Designing a minibinder against a bacterial ester cyclase

The target is a bacterial ester cyclase, or possibly one domain of it. The site spans several strands and a neighboring helix, where hydrophobic side chains lie alongside arginines. All structures and binding outcomes here come from computation, and none has been measured.

Target sequence: MTSYFKAIRSAFDDRSIRRGIIIAEGQLVACQTWIEGTFVREFTMSPAGPLPPNGRRVIFDLINIFRFDDQGRLVEEWVRTDYRSFLRQLGAEGR

Starting binder, 69 residues: MSEEEAEEYLRQMVEASLNGDEDRYVELAQEYREKMGNDASPPLPLPRRDGESLEEQIDRLLRLLWRIQ

Co-folded model of the target and the binder:
């Protein structure tokens, strides 16, 4: 378990995840997800260094690709996100 | 952690998944990852349940992953 997820849990309230479009091909699944939370405490693991809370609702889109094996086990995960949008919402834009 | 110990964790996770016991699945997964090491990213056993659509399986996966991580 990485300290990054602990830092996210520490900094955000009302956290949720939602799913959008799912596309499947063979044993690969790609899906759109949204992770949301209210930025209410210091976020210490930002790429721009520690950031003070701004009270804003933060929403960022993810594209996930999951690969399953023949037994239905998740064996690989690949994730892309727009980190510039994420940092802007946290108040780190322009640095 | 021994190979036998690791296999038992995975077996119990499959059982919890099939029984719909999501609290137990999350607990087992977190213990498994801690014992396997910080950088370990083992397969998470989440077989599709009888009658479960792909969309339902992915919703369940996302819900569980969010809690584990």
């Amino acid at each position: 378990m990485t300290s990054y997820f602990k830092a996210i849990r520490s900094a955000f309230d009302d956290r949720s995840i939602r799913r959008g479009i799912i596309i499947a091909e063979g044993q690969l699944v790609a899906c759109q997800t949204w992770i949301e939370g209210t930025f209410v405490r210091e976020f210490t693991m930002s790429p721009a260094g520690p950031l003070p809370p701004n009270g804003r609702r933060v929403i960022f889109d993810l594209i996930n690709i999951f690969r399953f094996d023949d037994q239905g086990r998740l064996v690989e995960e690949w994730v892309r996100t727009d980190y510039r949008s994420f940092l802007r919402q946290l108040g780190a834009e322009g640095r | 952690m021994s190979e036998e110990e690791a296999e038992e964790y995975l077996r119990q996770m499959v059982e919890a998944s099939l029984n719909g016991d999501e609290d137990r699945y999350v607990e087992l997964a977190q213990e498994y990852r801690e014992k396997m090491g910080n950088d370990a990213s083992p397969p998470l056993p989440l077989p599709r349940r009888d009658g479960e659509s792909l969309e339902e399986q992915i919703d369940r996966l996302l819900r569980l992953l969010w809690r584990i991580q």

The binder begins with its third helix against the site and a loop beside one of the target's strands. Each trial edits the baseline, meaning the best design so far.

What happens with L46R in the binder's loop and L61I in its third helix? The pair is computed to be unfavorable. In the baseline, Leu46 only grazes the target's Gly72 and Arg73, while Leu61 rests on the target's Phe66 and Leu74. The variant cannot be placed reliably, so its contacts are unknown. Repulsion between the new arginine and the target's Arg73 is conceivable, as is a poorer fit for isoleucine.

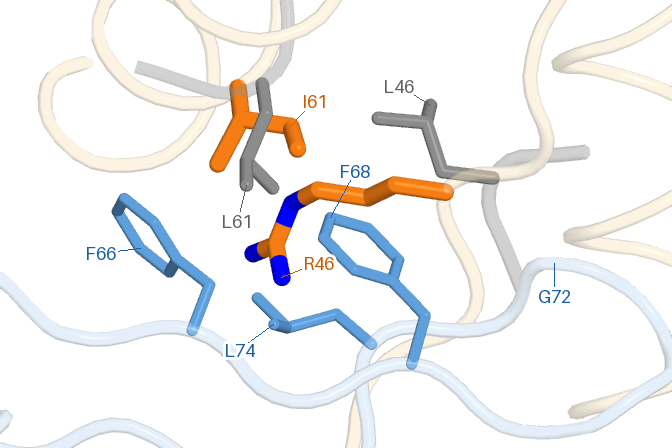
L61I and L46R near the target's Phe66, Phe68, Gly72 and Leu74, with old side chains gray, new ones orange and target residues blue. These views use one predicted model apiece and draw its polar contacts as dashes; the description keeps to bonds found in a majority of the models.

How does the binder fare with two loop edits, N38V and Q69D? The prediction is unfavorable, with an uncertain binding position. Asn38 hardly meets the target's Met1, but the terminal Gln69 lies against the target's Phe5 and hydrogen-bonds through its backbone to Arg9. Shorter, charged aspartate may suit that aromatic neighbor poorly, though either edit could be responsible.

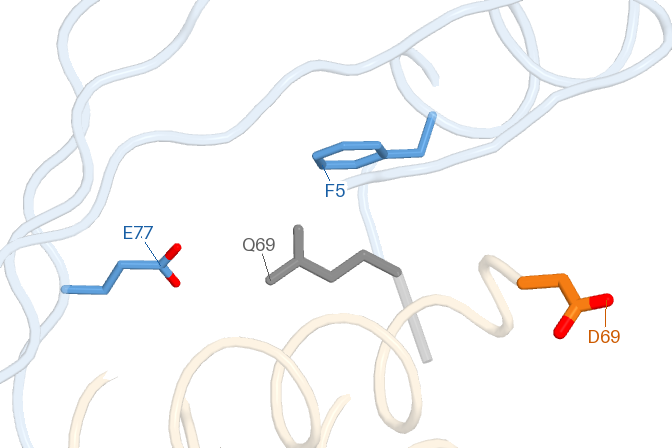
Q69D, overlaid on the earlier design's pose, with the target's Phe5 and Glu77.

What about L44Y in the loop, with D59E and L62V in the third helix? Together they are computed to be unfavorable, and no trustworthy placement emerges. In the baseline, Leu44 shares a backbone hydrogen bond with the target's Leu74, Asp59 forms a salt bridge with its Arg19, and Leu62 touches its Arg19, Thr33 and Phe66. Tyrosine adds bulk, glutamate moves the charge outward and valine shortens the reach, so any of the three contacts might suffer.

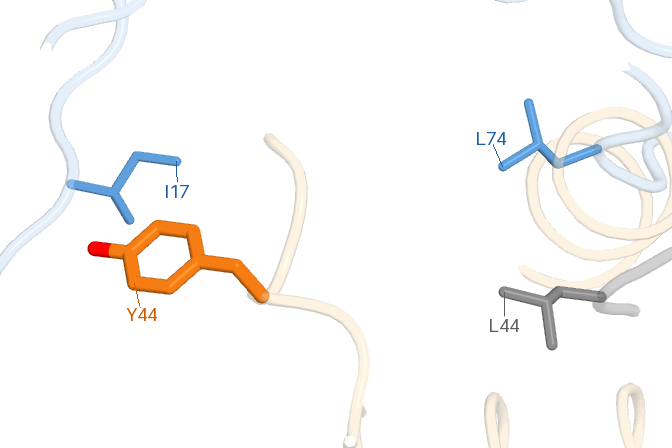
L44Y, overlaid on the earlier design's pose, with the target's Ile17 and Leu74.

Do I58V, D59E and L65F, all in the third helix, change the picture? They come out unfavorable in the model, which leaves the complex unresolved. Ile58 nestles among the target's Ile22, Val29 and Phe68, where valine could leave a gap. Leu65 only skims the target's Phe66, Leu74 and Glu77. Glutamate again replaces the salt-bridging Asp59, but never alone, so its own effect is unknown.

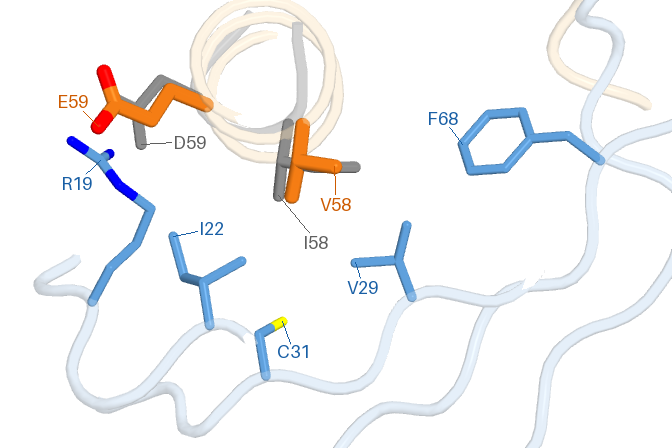
I58V and D59E with the target's Arg19, Ile22, Val29, Cys31 and Phe68.

What does the loop edit P43F do alone? It is computed to be unfavorable. Pro43 brushes the target's Leu74 and Val75, and the variant has no dependable bound structure. Proline restricts the backbone, so it may help shape the loop for the hydrogen bond made next door.

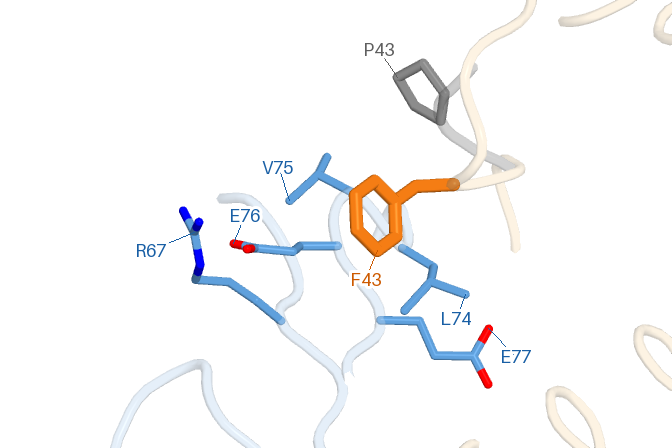
P43F, overlaid on the earlier design's pose, with the target's Leu74, Val75, Glu76 and Glu77.

And L65V, in the third helix? The computed effect is unfavorable, with the placement in doubt. Leu65 makes only light contact with the target's Phe66, Leu74 and Glu77. Valine is shorter and less suited to helices, which could cost either reach or helix stability.

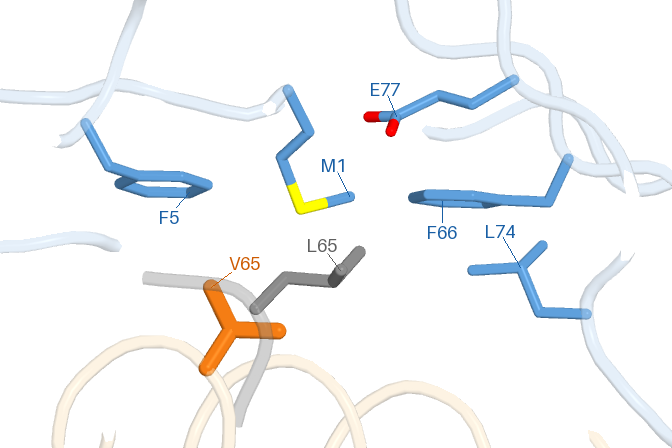
L65V with the target's Phe5, Phe66, Leu74 and Glu77.

How does L46N fare in the loop? It is computed to be about neutral, so the baseline stays. Leu46 scarcely touches the target's Gly72 and Arg73, which may be why a polar replacement matters little, although this variant's position is also uncertain.

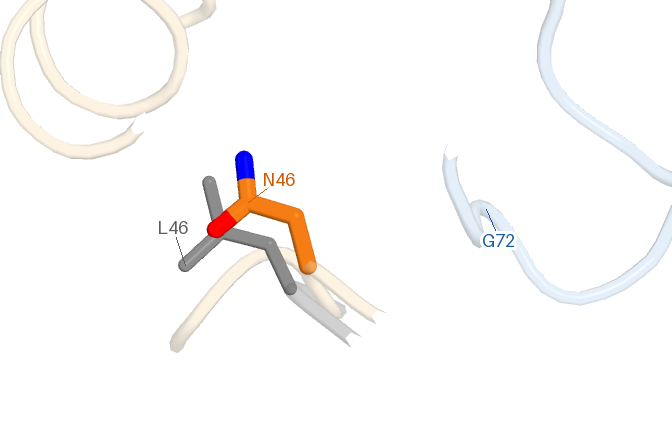
L46N beside the target's Gly72.

What if E34R in the second helix joins L44E in the loop and L61E in the third helix? The model finds the combination unfavorable and cannot place it firmly. Glu34 has no steady target contact, and Leu44 bonds to the target's Leu74 through the backbone. Putting a charge where Leu61 meets the target's hydrophobic Phe66 and Leu74 is a plausible cost, though not an isolated one.

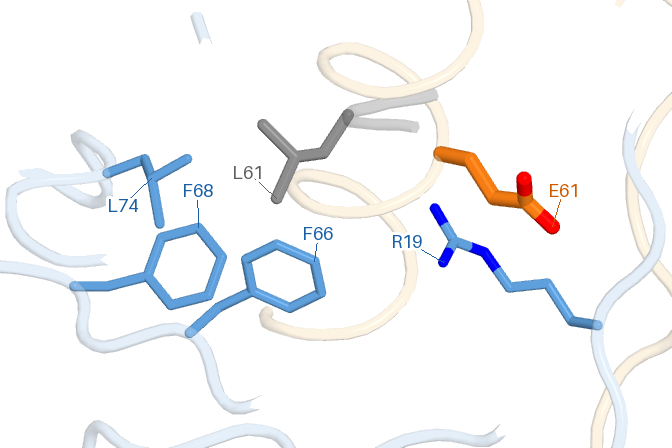
L61E with the target's Arg19, Phe66, Phe68 and Leu74.

What comes of E55M in the third helix? It is computed to be unfavorable. Glu55 lies against the target's Ile22, which might seem a natural partner for methionine, yet no reliable complex results. The old contact does not explain this.

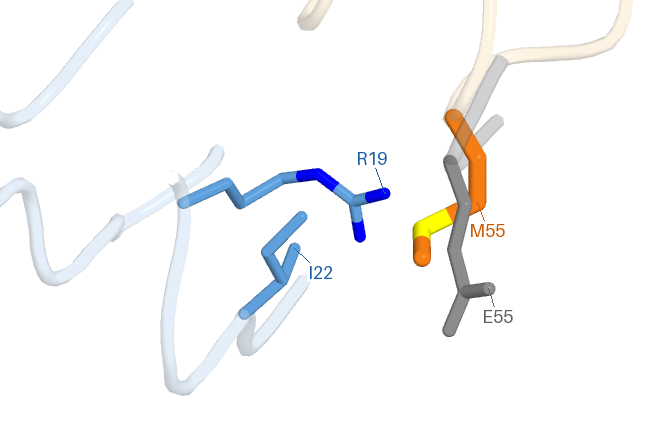
E55M with the target's Arg19 and Ile22.

How about E55R at the same position? This too is predicted to be unfavorable, with an unsettled placement. Both replacements remove a negative charge near the target's Arg19, so Glu55 may contribute electrostatic attraction beyond its contact with Ile22.

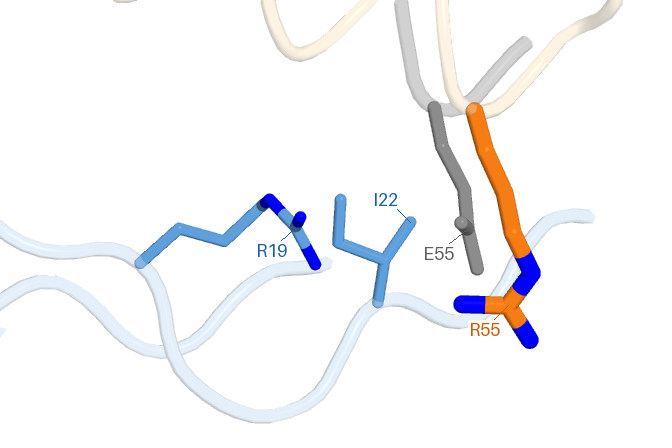
E55R with the target's Arg19 and Ile22.

What does L54F do, one residue earlier in that helix? It is computed to be strongly favorable and enters the baseline. Leu54 touches the target's Ile22 and Val29, and Phe54 keeps both while reaching Ala24. Farther along, the binder's Leu62 gains the target's Cys31, and its Leu65 settles onto the target's Phe66 and Leu74. The broader ring seems to cover this hydrophobic patch more fully and may help seat the whole helix.

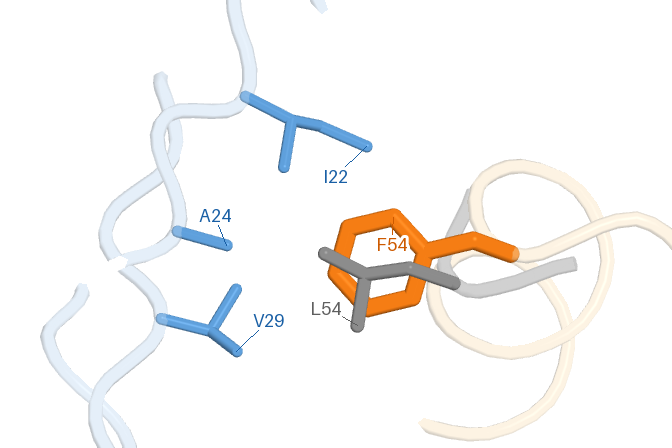
L54F with the target's Ile22, Ala24 and Val29.

What follows from L46H in the loop with W66F in the third helix? The pair is computed to be favorable, and both edits are carried forward. Where Leu46 grazed the target's Gly72, His46 forms a backbone hydrogen bond with it. The binder's Trp66 touched the target's Ile8, Ile17 and Ile35. Its new Phe66 loses Ile17 but adds Phe5, Arg9 and Arg15, keeping a backbone hydrogen bond to Arg9. The smaller ring may fit better among these residues, but the credit could belong to either edit.

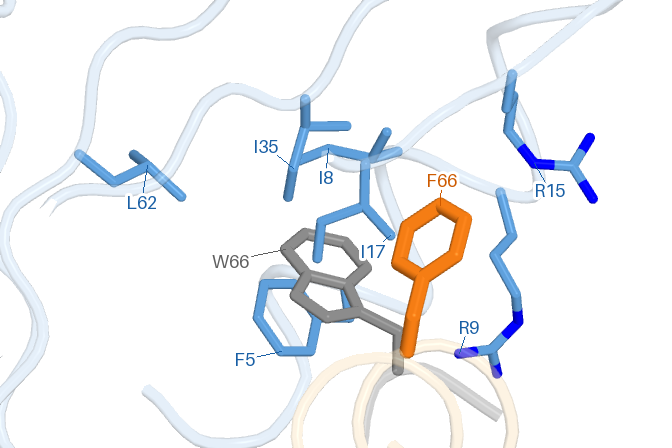
W66F with the target's Phe5, Ile8, Arg9, Arg15, Ile17 and Ile35.

How do D59W and L61Q fare in the third helix? The computed outcome is strongly unfavorable, and the binding position becomes unclear. Tryptophan cannot make Asp59's salt bridge to the target's Arg19, and glutamine puts a polar group where Leu61 meets the target's Phe66 and Leu74. Either loss, or both, could account for the drop.

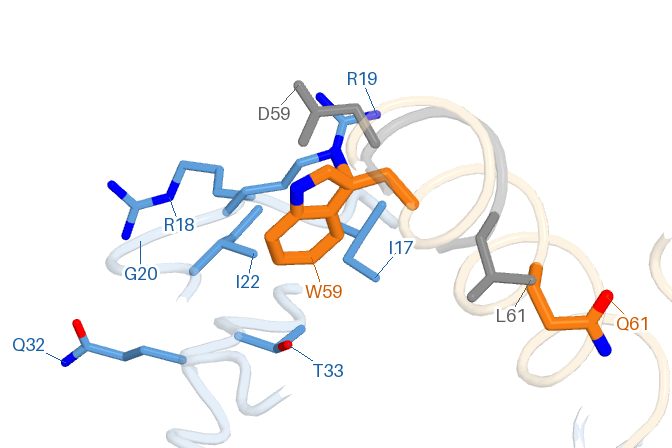
D59W and L61Q with the target's Ile17, Arg19, Ile22 and Thr33.

What about Q30K in the second helix, S41N in the loop and L62I in the third helix? These are computed to be favorable, and all three join the baseline. Gln30 and Ser41 had no steady target contacts. Now Lys30 sits near the target's like-charged Arg9, and Asn41 brushes its Val75. Ile62 keeps the target's Arg19 and Phe66 but loses Cys31. Elsewhere, Leu61 gains the target's Phe68, while Pro45 and Glu55 lose its Arg73 and Ile22, respectively. These mixed changes do not clearly explain the gain.

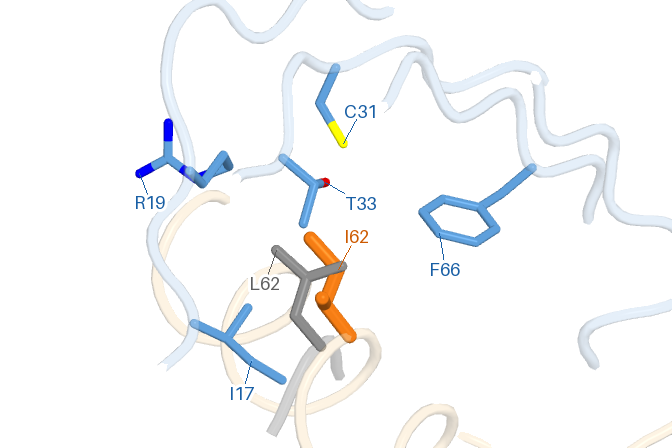
L62I with the target's Ile17, Arg19, Cys31, Thr33 and Phe66.

What happens when P43V in the loop accompanies F54W and R63L in the third helix? The set is predicted to be strongly unfavorable, with no credible placement. In this baseline, Pro43 rests on the target's Arg73 and Val75, Phe54 covers its Ile22, Ala24 and Val29, and Arg63 only skims its Ile17. Tryptophan may be too large for the patch, or losing proline may loosen the loop.

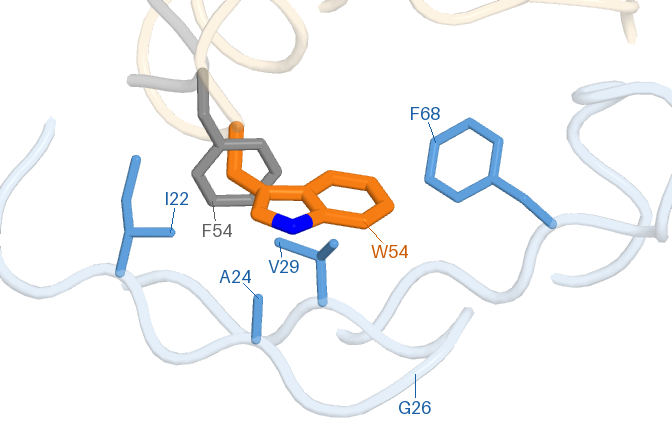
F54W with the target's Ile22, Ala24, Val29 and Phe68.

How does the binder's tail end respond to F66L and Q69A? The pair is computed to be unfavorable. The binder's Phe66 touches the target's Phe5, Ile8, Arg9, Arg15, Ile17 and Ile35, whereas leucine keeps only Arg15 and Ile35 and loses the backbone bond to Arg9. Ala69 retains the target's Phe5 and its own backbone bond to Arg9, but trades Thr2 for Lys6 and lacks glutamine's hydrogen bond to Glu77. New contacts from the binder's Asn41, Ile62 and Leu65 apparently do not compensate.

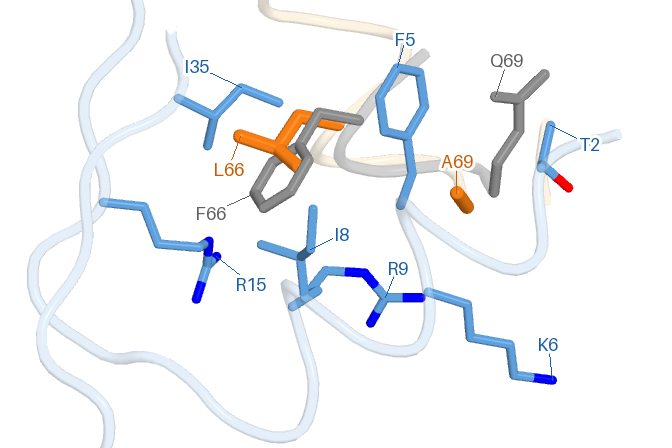
F66L and Q69A with the target's Thr2, Phe5, Ile8, Arg9, Arg15 and Ile35.

What does L10M do in the first helix? Its computed effect is essentially neutral, and it is not kept. Leucine and methionine both just graze the target's Arg73, as expected for similar side chains at the margin of an interface.

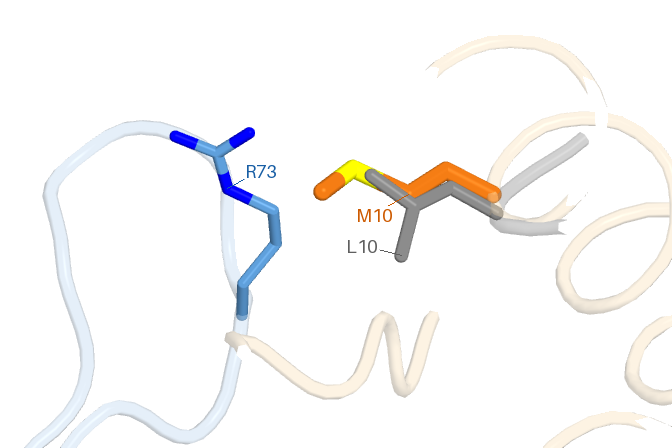
L10M beside the target's Arg73.

How does P43F fare on the present baseline? It is computed to be strongly unfavorable, and the variant's placement is unreliable. Pro43 now sits against the target's Arg73 and Val75. Every variant lacking this proline does worse in the predictions, suggesting that its compact, rigid ring suits the loop.

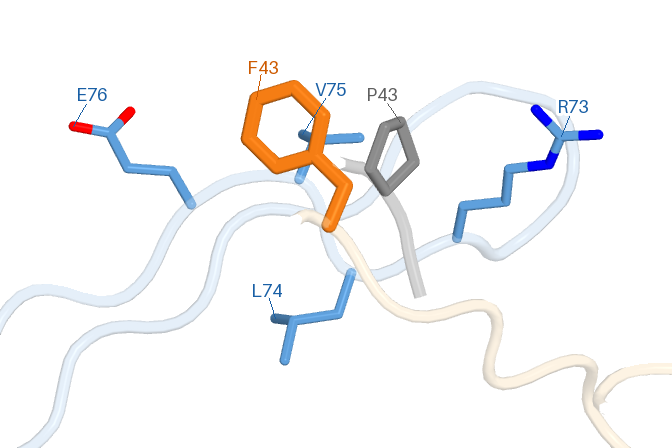
P43F with the target's Arg73, Leu74, Val75 and Glu76.

The best design overall carries Q30K, S41N, L46H, L54F, L62I and W66F. It is computed to be far more favorable than the start, and its interface is predicted with confidence.

Final binder: MSEEEAEEYLRQMVEASLNGDEDRYVELAKEYREKMGNDANPPLPHPRRDGESFEEQIDRLIRLLFRIQ

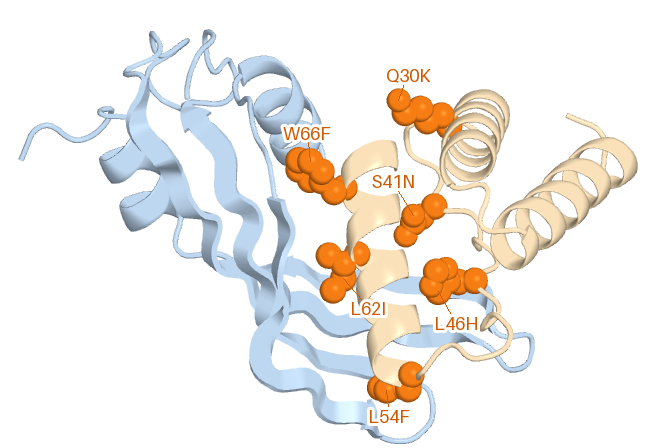
The whole final complex, with the target pale blue, the binder pale orange and side chains that differ from the start as orange spheres.

For this target, the predictions favor a hydrophobic helix face with phenylalanine near each end. The binder's Phe54 covers the target's Ile22, Ala24 and Val29, and is the only gain traced to a single edit. The binder's Phe66 lies among the target's Phe5, Ile8, Ile17, Ile35 and nearby arginines. Between them, aliphatic side chains at binder positions 58, 61, 62 and 65 cover the target's Val29, Phe66, Phe68 and Leu74.

Around that core, the predictions favor acidic residues at binder positions 55 and 59 near the target's Arg19, and Gln69 bonding to its Arg9 and Glu77. In the loop they favor Pro43, with the backbone at positions 44 and 46 paired to the target's Leu74 and Gly72. They argue against phenylalanine at 43, valine at 65, and methionine or arginine at 55. Polar residues at 61, tryptophan at 54 or 59, and leucine at 66 also look best avoided, though that evidence comes only from combined edits.